Client: My target is the minor tail protein of Nocardioides marmoriginsengisoli, or possibly one domain of it: MGWDGNSSSDGYTPFTPVWTAAGGSPAIGSGGALSMRYNVQPGNLVTVDFYMLLGTTGLNIGTGTWTFTLPVPALNSPSSNIARGNIWFRDVSASLDYPTGFVILPTASTLNIRGLSGTGTSTLLGSTAPVVPAAGDWISGQFTYEAAA

My starting binder is this nanobody: DVQLVESGGGLVQPGGSLRLSCAASGRSVSSDTMGWFRQAPGKEREFVVAIHRGFILTDAVSLEGRFTISRDNAKNTVYLQINSLRPEDTAVYYCASSRRNTWEGVVSVSDYDYWGQGTLVTVSS

Predicted complex (target, then binder):
């Protein structure tokens, strides 16, 4: 549950995405967070705030690329496969910021995060990119996509 | 002049439910990080759950999703819903507030600036 239950006056709805990896069974760990909040605007635009904090005990980052579920099915067309907005990854132990991420929509119901390495590569956020994620690292961002009508 | 006042503690049976309240003054529950901690007899105060920058942080591994935080901004009050109570949940429960403006985690006692006096929850056998 991202936001508490009395935030309807701000227009946001909380959503807890399902986190999967290419291998293994990811788990956020103690003291972590994996949360979205979203609203649906005129024109079927969905704006999502995304926050992920890797916890400690019980943290499992899986292997390979990370995939997250969307709160509202996306319009899945060739021209709409990239959401607008930004994703920031912070490697806390190294005090390094990776501020160039963006959301791609490989299916109508899922997202990946690309571009955190900042080199124009197609590398996706996962167990080895932009660095090996560790306890205390966080991801924060906001993005907008068109919903399936 | 900041005050956090917990209430709603008491004696409950195993498997029951309880809702704790934390009324805040001098700080706003809508803008502050608000957290719940607990301290069982003979143990250190431990993190339970928080609302931090609008997102929930929880110790989901040890608490198995039984603890839910919410807030009522009009009453400047934060709640802790405890379900499926067990004897090991017996503790003094503390509400706390942090001024930190960061995306990093705030799960340690030292991350919180203001504390209530606590409310005792006792789960009988």
């Amino acid at each position: 549950m991202g936001w508490d239950g009395n935030s309807s006056s701000d227009g946001y709805t909380p959503f807890t995405p399902v986190w999967t990896a290419a291998g293994g069974s990811p788990a956020i760990g103690s003291g972590g967070a994996l949360s979205m909040r979203y609203n649906v605007q005129p024109g079927n635009l969905v704006t999502v705030d995304f926050y992920m904090l890797l916890g400690t005990t019980g943290l499992n980052i899986g292997t390979g690329t990370w995939t997250f579920t969307l709160p509202v099915p996306a319009l899945n067309s060739p021209s709409s496969n990239i959401a607008r907005g930004n994703i920031w990854f912070r490697d806390v132990s190294a005090s390094l910021d990776y501020p160039t991420g963006f959301v791609i929509l490989p299916t109508a119901s899922t997202l990946n995060i690309r571009g955190l390495s900042g080199t124009g590569t197609s590398t996706l956020l996962g167990s080895t990119a932009p660095v090996v994620p560790a306890a205390g690292d966080w991801i924060s961002g906001q993005f907008t996509y068109e919903a399936a009508a | 002049d900041v005050q956090l006042v917990e209430s709603g503690g008491g004696l409950v049976q195993p498997g029951g439910s309880l809702r704790l309240s934390c009324a805040a003054s001098g700080r706003s529950v809508s803008s502050d990080t608000m957290g719940w901690f607990r301290q069982a007899p003979g143990k250190e105060r431990e993190f339970v759950v928080a609302i931090h920058r609008g997102f929930i942080l929880t110790d989901a591994v040890s608490l198995e999703g039984r603890f839910t935080i919410s807030r009522d901004n009009a009453k400047n009050t934060v709640y802790l819903q405890i379900n499926s109570l067990r004897p090991e949940d017996t503790a003094v429960y503390y509400c706390a507030s942090s001024r930190r403006n960061t995306w990093e985690g705030v799960v340690s006692v030292s991350d919180y600036d203001y504390w209530g006096q606590g409310t005792l929850v006792t789960v009988s056998s």

Where does it sit?

Consultant: The structures and outcomes here are all computed, not measured, and residues are numbered sequentially along each chain. The site spans the target's strands around Ser35, Asp49, Tyr51, Arg90 and Trp138, plus the loop around Ser30 leading into Gly31 and Gly32. The binder approaches mainly with CDR2 and CDR3. Each variant is compared with the parent, the best design so far.

Client: In the binder's CDR2, does histidine in place of Phe55, with glutamine in place of Thr58, damage the interface?

Consultant: No, it likely benefits binding, and this becomes the parent. Phe55 packs against the target's Ser35, Asp49 and Tyr51. Histidine keeps that packing and hydrogen-bonds to Ser35 and Asp49, so a polar ring seems to suit this partly polar patch. Gln58 retains threonine's backbone bonds to the target's Gly31 and Gly32. The swaps come together, so neither can take sole credit.

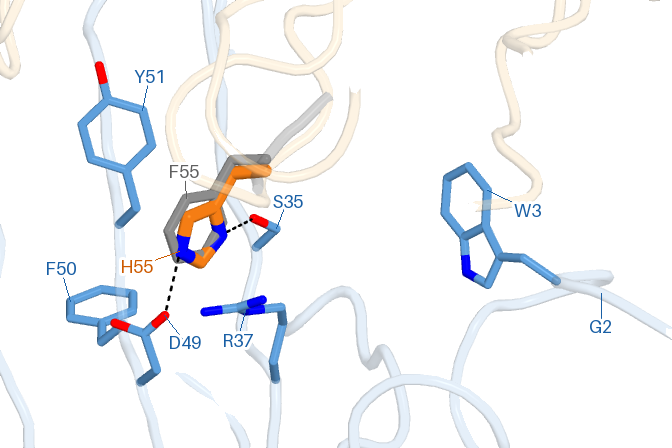
Histidine in place of Phe55 near Ser35, Asp49 and Tyr51, with the old side chain gray, the new one orange and target residues blue. Each close-up shows one of several predicted models, with close polar atoms joined by dashes; the description keeps to bonds found in a majority of the models.

Client: If isoleucine in place of Gly54, tyrosine in place of His55 and aspartate in place of Glu104 were the only differences, would binding remain the same?

Consultant: No, predicted binding drops sharply, with no reliable pose. In the parent, Gly54 grazes the target's Arg37, His55 makes its hydrogen bonds, and Glu104 in CDR3 forms a salt bridge with the target's Arg90. Added bulk in CDR2 or a shorter acid in CDR3 could be responsible.

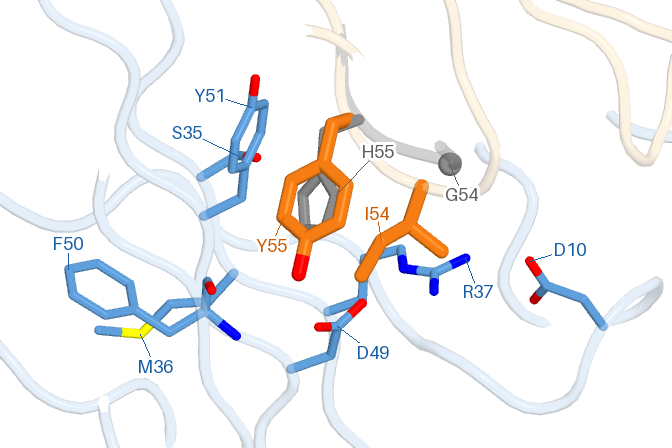
Tyrosine in place of His55 and isoleucine in place of Gly54, laid onto the parent's pose near Ser35, Arg37 and Asp49.

Client: Is methionine in place of Leu57 a neutral change?

Consultant: No, it's predicted to be beneficial, and it carries forward. Both side chains lightly touch the target's Ala33 and Leu53, and the binder's Glu104 actually loses its packing against the target's Trp138. Flexible methionine may fit this nonpolar spot more easily, but the contacts don't explain the gain.

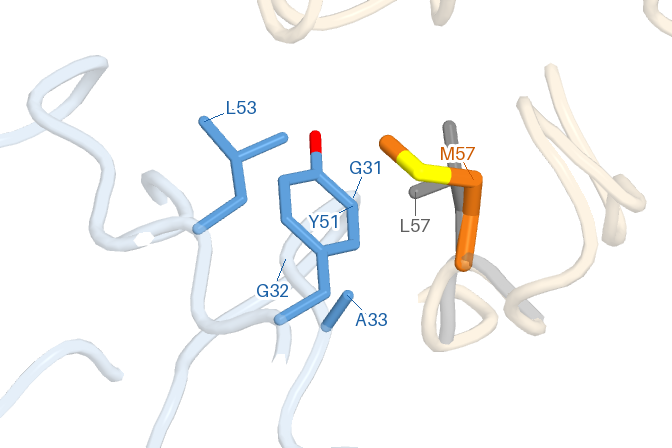
Methionine in place of Leu57, beside the target's Ala33, Tyr51 and Leu53.

Client: Does asparagine in place of Asp59 harm the interface?

Consultant: Yes, binding likely suffers, so the parent stays. Aspartate only brushes the target's Ser30 and Gly31, whereas asparagine hydrogen-bonds to Ser30. The contacts don't account for the loss: an extra hydrogen bond need not mean a better design.

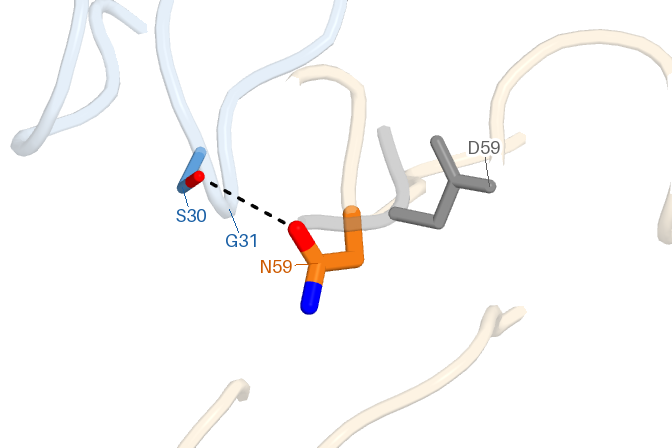
Asparagine in place of Asp59, next to the target's Ser30 and Gly31.

Client: With methionine in place of His55 and glycine in place of Glu104, would binding stay the same?

Consultant: No, it's expected to fall steeply, and no convincing pose emerges. Methionine cannot reproduce histidine's bonds to the target's Ser35 and Asp49, and glycine has no side chain to pair with Arg90 or rest against Val92. Either loss might be enough.

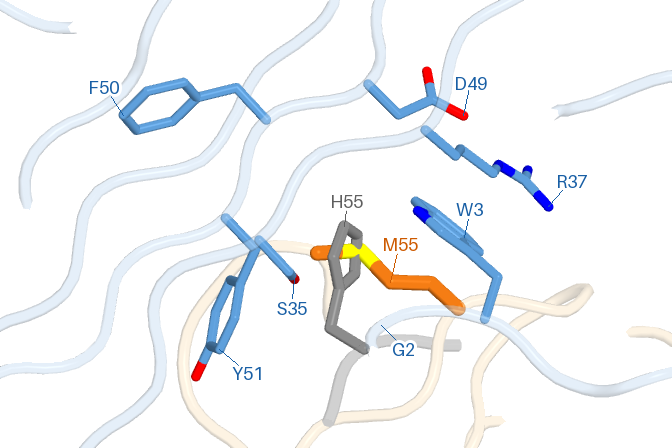
Methionine in place of His55, near the target's Ser35, Asp49 and Tyr51.

Client: Is leucine in place of Gln58, with tyrosine in place of Asp59, neutral?

Consultant: No, it's predicted to be highly detrimental, and the binder's placement becomes uncertain. The parent's Gln58 lies against the target's Ile28 and pairs its backbone with Gly31 and Gly32, while Asp59 makes only glancing contact. The new side chains may disturb that close approach, though I can't separate their effects.

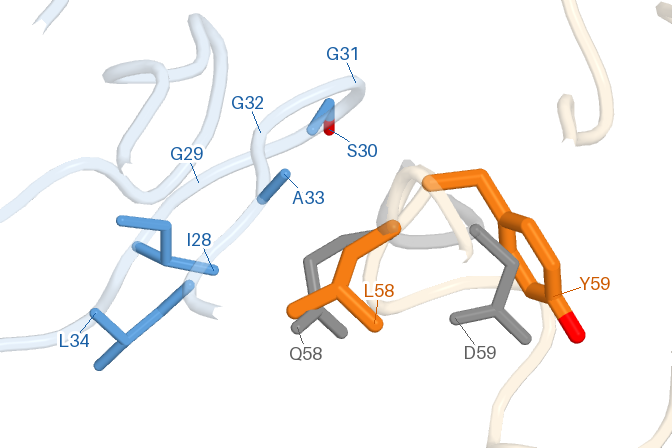
Leucine in place of Gln58 and tyrosine in place of Asp59, along the target's Ile28 to Leu34.

Client: Over in CDR3, does proline in place of Gly105 damage the interface?

Consultant: Yes, binding likely suffers badly, with no dependable pose. Gly105 hardly touches the target's Leu53, so little direct contact is at stake. Proline restricts the backbone and removes its amide hydrogen, which may distort the loop carrying the binder's Trp103 and Glu104.

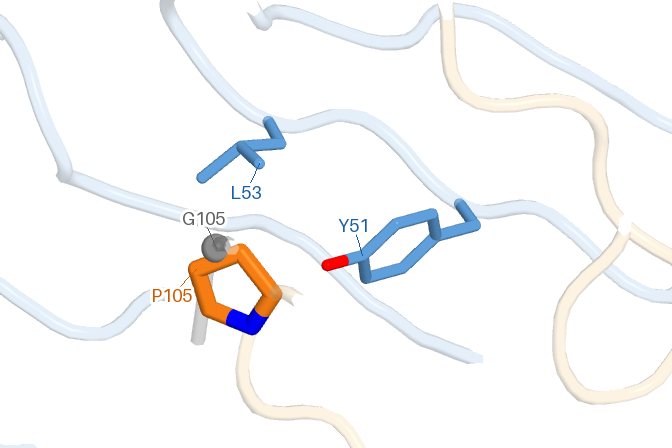
Proline in place of Gly105, near the target's Tyr51 and Leu53.

Client: If serine in place of Asp59 were the only difference, would binding be unchanged?

Consultant: No, the predicted decrease is large. Serine skims the target's Ser30 and Gly31 just as aspartate does, and the binder's Leu63 even gains packing against the target's Ile28. These contacts leave the drop unexplained.

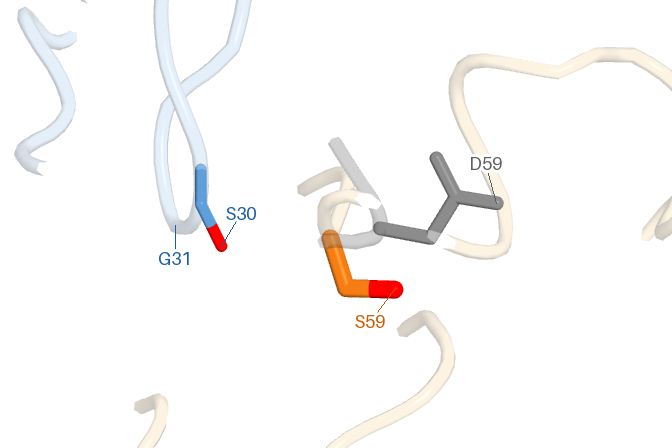
Serine in place of Asp59, beside the target's Ser30 and Gly31.

Client: Is lysine in place of Glu104 neutral for binding?

Consultant: No, it's computed to be severely detrimental, leaving no trustworthy pose. Glutamate pairs with the target's positively charged Arg90 and packs against Val92. Lysine would turn that attraction into repulsion. This lone swap suggests the acid matters, consistent with the losses in the variants carrying aspartate or glycine here.

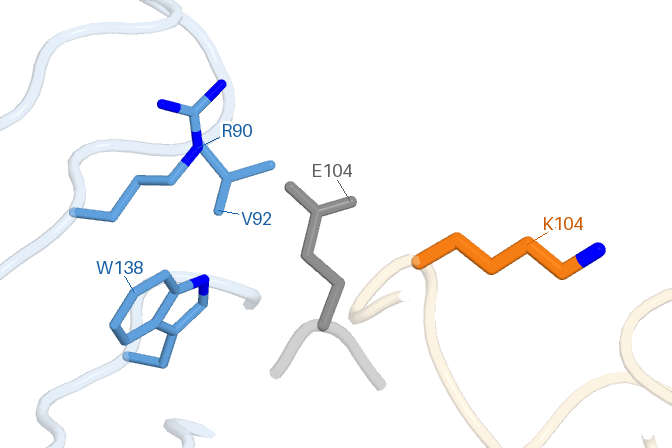
Lysine in place of Glu104, laid onto the parent's pose near the target's Arg90, Val92 and Trp138.

Client: Does glycine in place of Asp59 hurt the interface?

Consultant: No, it likely helps binding, and this is the new parent. Where aspartate makes slight contact, glycine forms a backbone-to-backbone hydrogen bond with the target's Gly31. The binder's Gln58 also gains a bond to the backbone of the target's Gly29. Glycine's small size and flexibility probably let the chains fit together in a way that aspartate, asparagine and serine don't.

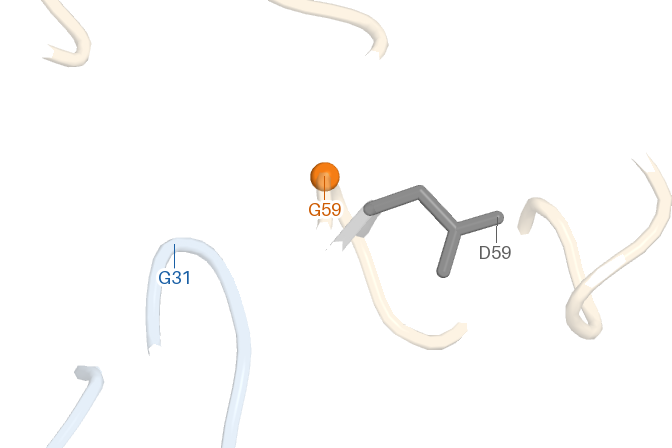
Glycine in place of Asp59, against the target's Gly31.

Client: With leucine in place of Ile51, lysine in place of Arg53 and serine in place of Gly105, would binding remain the same?

Consultant: No, it's predicted to increase, and all three carry forward. Neither residue at binder position 51 holds a steady target contact. Lys53 only grazes the target's Arg37, losing a hydrogen bond made by Arg53, and Ser105 brushes Leu53 as glycine does. The binder's Trp103 also loses a hydrogen bond to the target's Ser140. Nothing here explains the gain or singles out one swap.

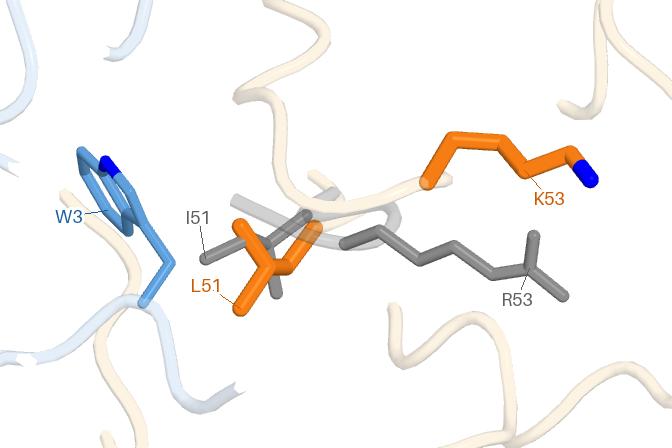
Lysine in place of Arg53 and leucine in place of Ile51, with the target's Trp3.

Client: Is serine in place of Gly59 a neutral swap?

Consultant: No, it's predicted to be very detrimental. The backbone bond to the target's Gly31 disappears, Gln58 loses its bond to Gly29, and the binder's Val61 lets go of Gly29 and Ser30. A new bond from the binder's Ala60 to Ser30 apparently can't compensate. Even a small side chain seems to upset the fit.

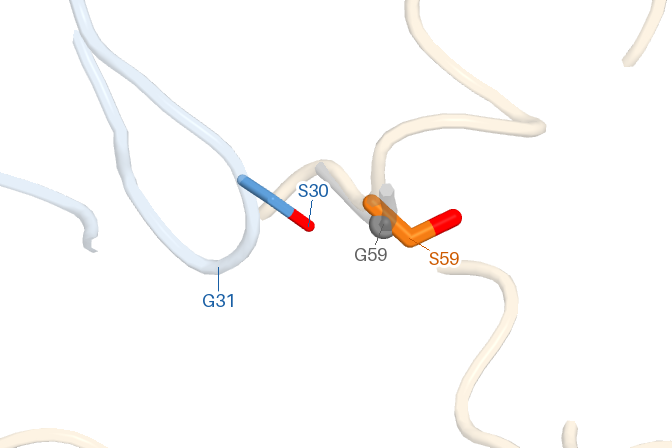
Serine in place of Gly59, near the target's Ser30 and Gly31.

Client: Does glutamate in place of Gly54 damage the interface?

Consultant: Yes, binding likely suffers greatly, and no credible pose remains. Gly54 sits at the edge of the target's Arg37, so an acid might look attractive. But the loop may need glycine's flexibility or lack of bulk, which would also fit the loss in the variant carrying isoleucine here.

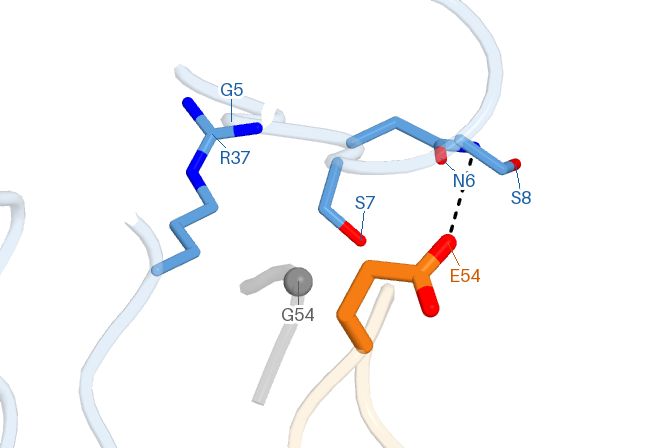
Glutamate in place of Gly54, near the target's Arg37 and Gly5 to Ser8.

Client: If asparagine in place of Trp103 were the only difference, would binding remain the same?

Consultant: Yes, it's expected to stay about the same, and the parent is kept. Asparagine preserves the backbone hydrogen bond with the target's Tyr51 and still packs against Tyr51 and Trp138, giving up only Ser140. The large ring therefore seems dispensable while those contacts survive.

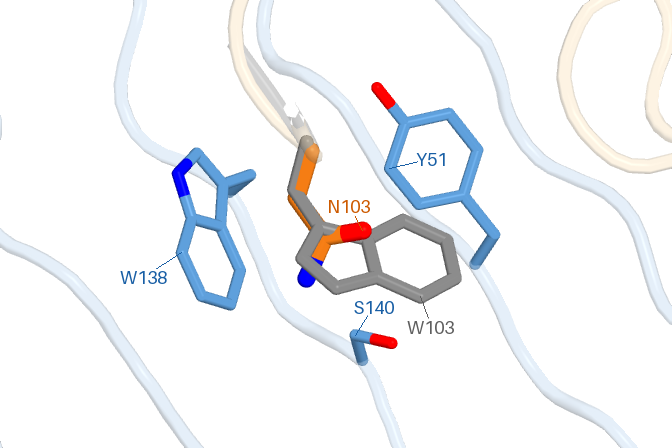
Asparagine in place of Trp103, among the target's Tyr51, Trp138 and Ser140.

Client: Is tyrosine in place of Gly59 neutral?

Consultant: No, the model finds it strongly detrimental. The binder shifts, position 59 loses its backbone bond to the target's Gly31, and Gln58 loses its bonds to Gly29, Gly31 and Gly32. The bulky ring probably cannot be accommodated with the backbones so close.

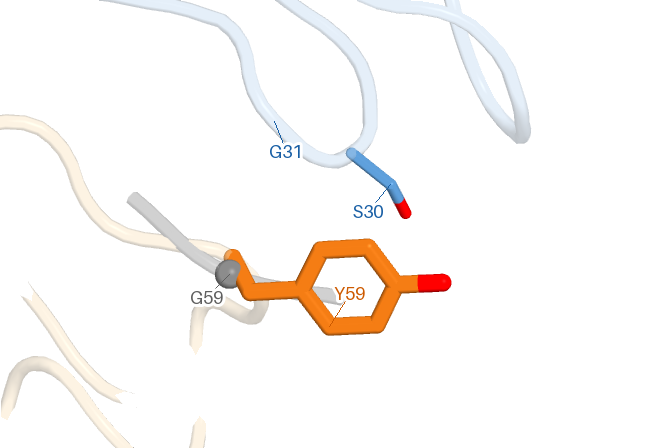
Tyrosine in place of Gly59, by the target's Ser30 and Gly31.

Client: Does lysine in place of Leu51 harm the interface?

Consultant: Yes, binding likely suffers a great deal. Neither side chain touches the target consistently, yet the binder's Gln58 and Val61 lose their hold on the target's Gly29, and Gly59 its bond to Gly31. Position 51 may support CDR2 from within, a job that hydrophobic isoleucine or leucine would do better than charged lysine.

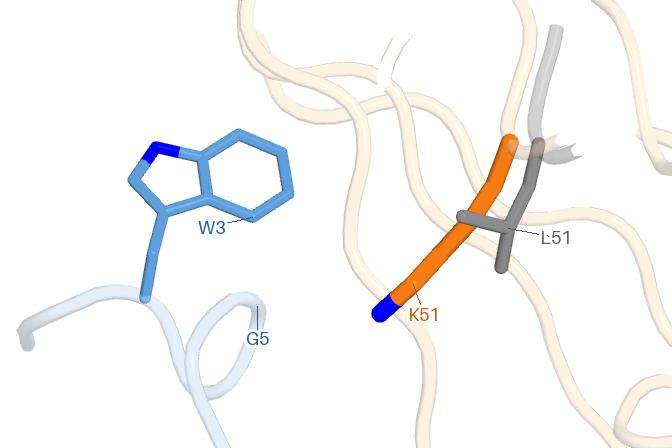
Lysine in place of Leu51, with the target's Trp3 and Gly5.

Client: With only threonine in place of Gln58, would binding stay the same?

Consultant: No, predicted binding falls markedly. Threonine keeps the backbone pairing with the target's Gly31 and Gly32 but loses the bond to Gly29. The pose shifts, and the binder's Gly59 and Val61 lose their bonds to Gly31 and Ser30. Glutamine's longer reach seems to secure this whole stretch in the current parent.

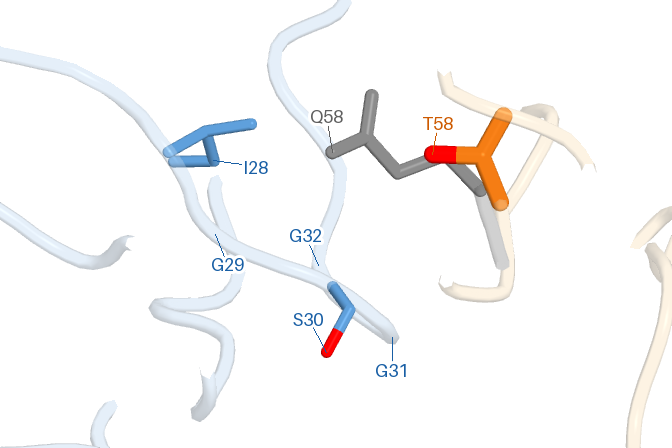
Threonine in place of Gln58, along the target's Ile28 to Gly32.

Client: Which design is best overall?

Consultant: The one carrying Leu51, Lys53, His55, Met57, Gln58, Gly59 and Ser105. It is predicted to bind far better than the start, with a confidently modelled interface: DVQLVESGGGLVQPGGSLRLSCAASGRSVSSDTMGWFRQAPGKEREFVVALHKGHIMQGAVSLEGRFTISRDNAKNTVYLQINSLRPEDTAVYYCASSRRNTWESVVSVSDYDYWGQGTLVTVSS

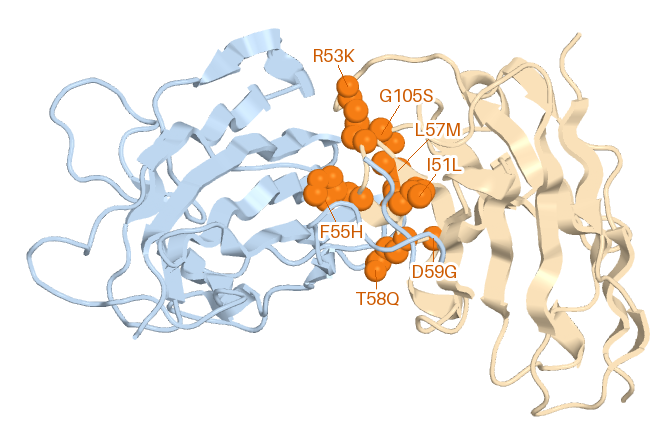
The final complex, with the target pale blue, the binder pale orange and side chains that differ from the start as orange spheres.

Client: So what does this target want from a binder?

Consultant: The predictions favor a close backbone fit against the target's Gly29 to Gly32, supplied by a long polar glutamine at binder position 58 and glycine at 59. They favor glutamate at 104 opposite the target's Arg90, and methionine over leucine at 57, beside Leu53. Histidine at 55 appears well matched to Ser35, Asp49 and Tyr51, though it never changes alone. Position 103 contacts Tyr51 and Trp138 and accepts either tryptophan or asparagine.

They also favor residues that seem to preserve loop shape: glycine at 54 and a hydrophobic side chain at 51. The swaps they argue against are any of the tested side chains at 59, threonine at 58, glutamate at 54, proline at 105, and lysine at 51 or 104.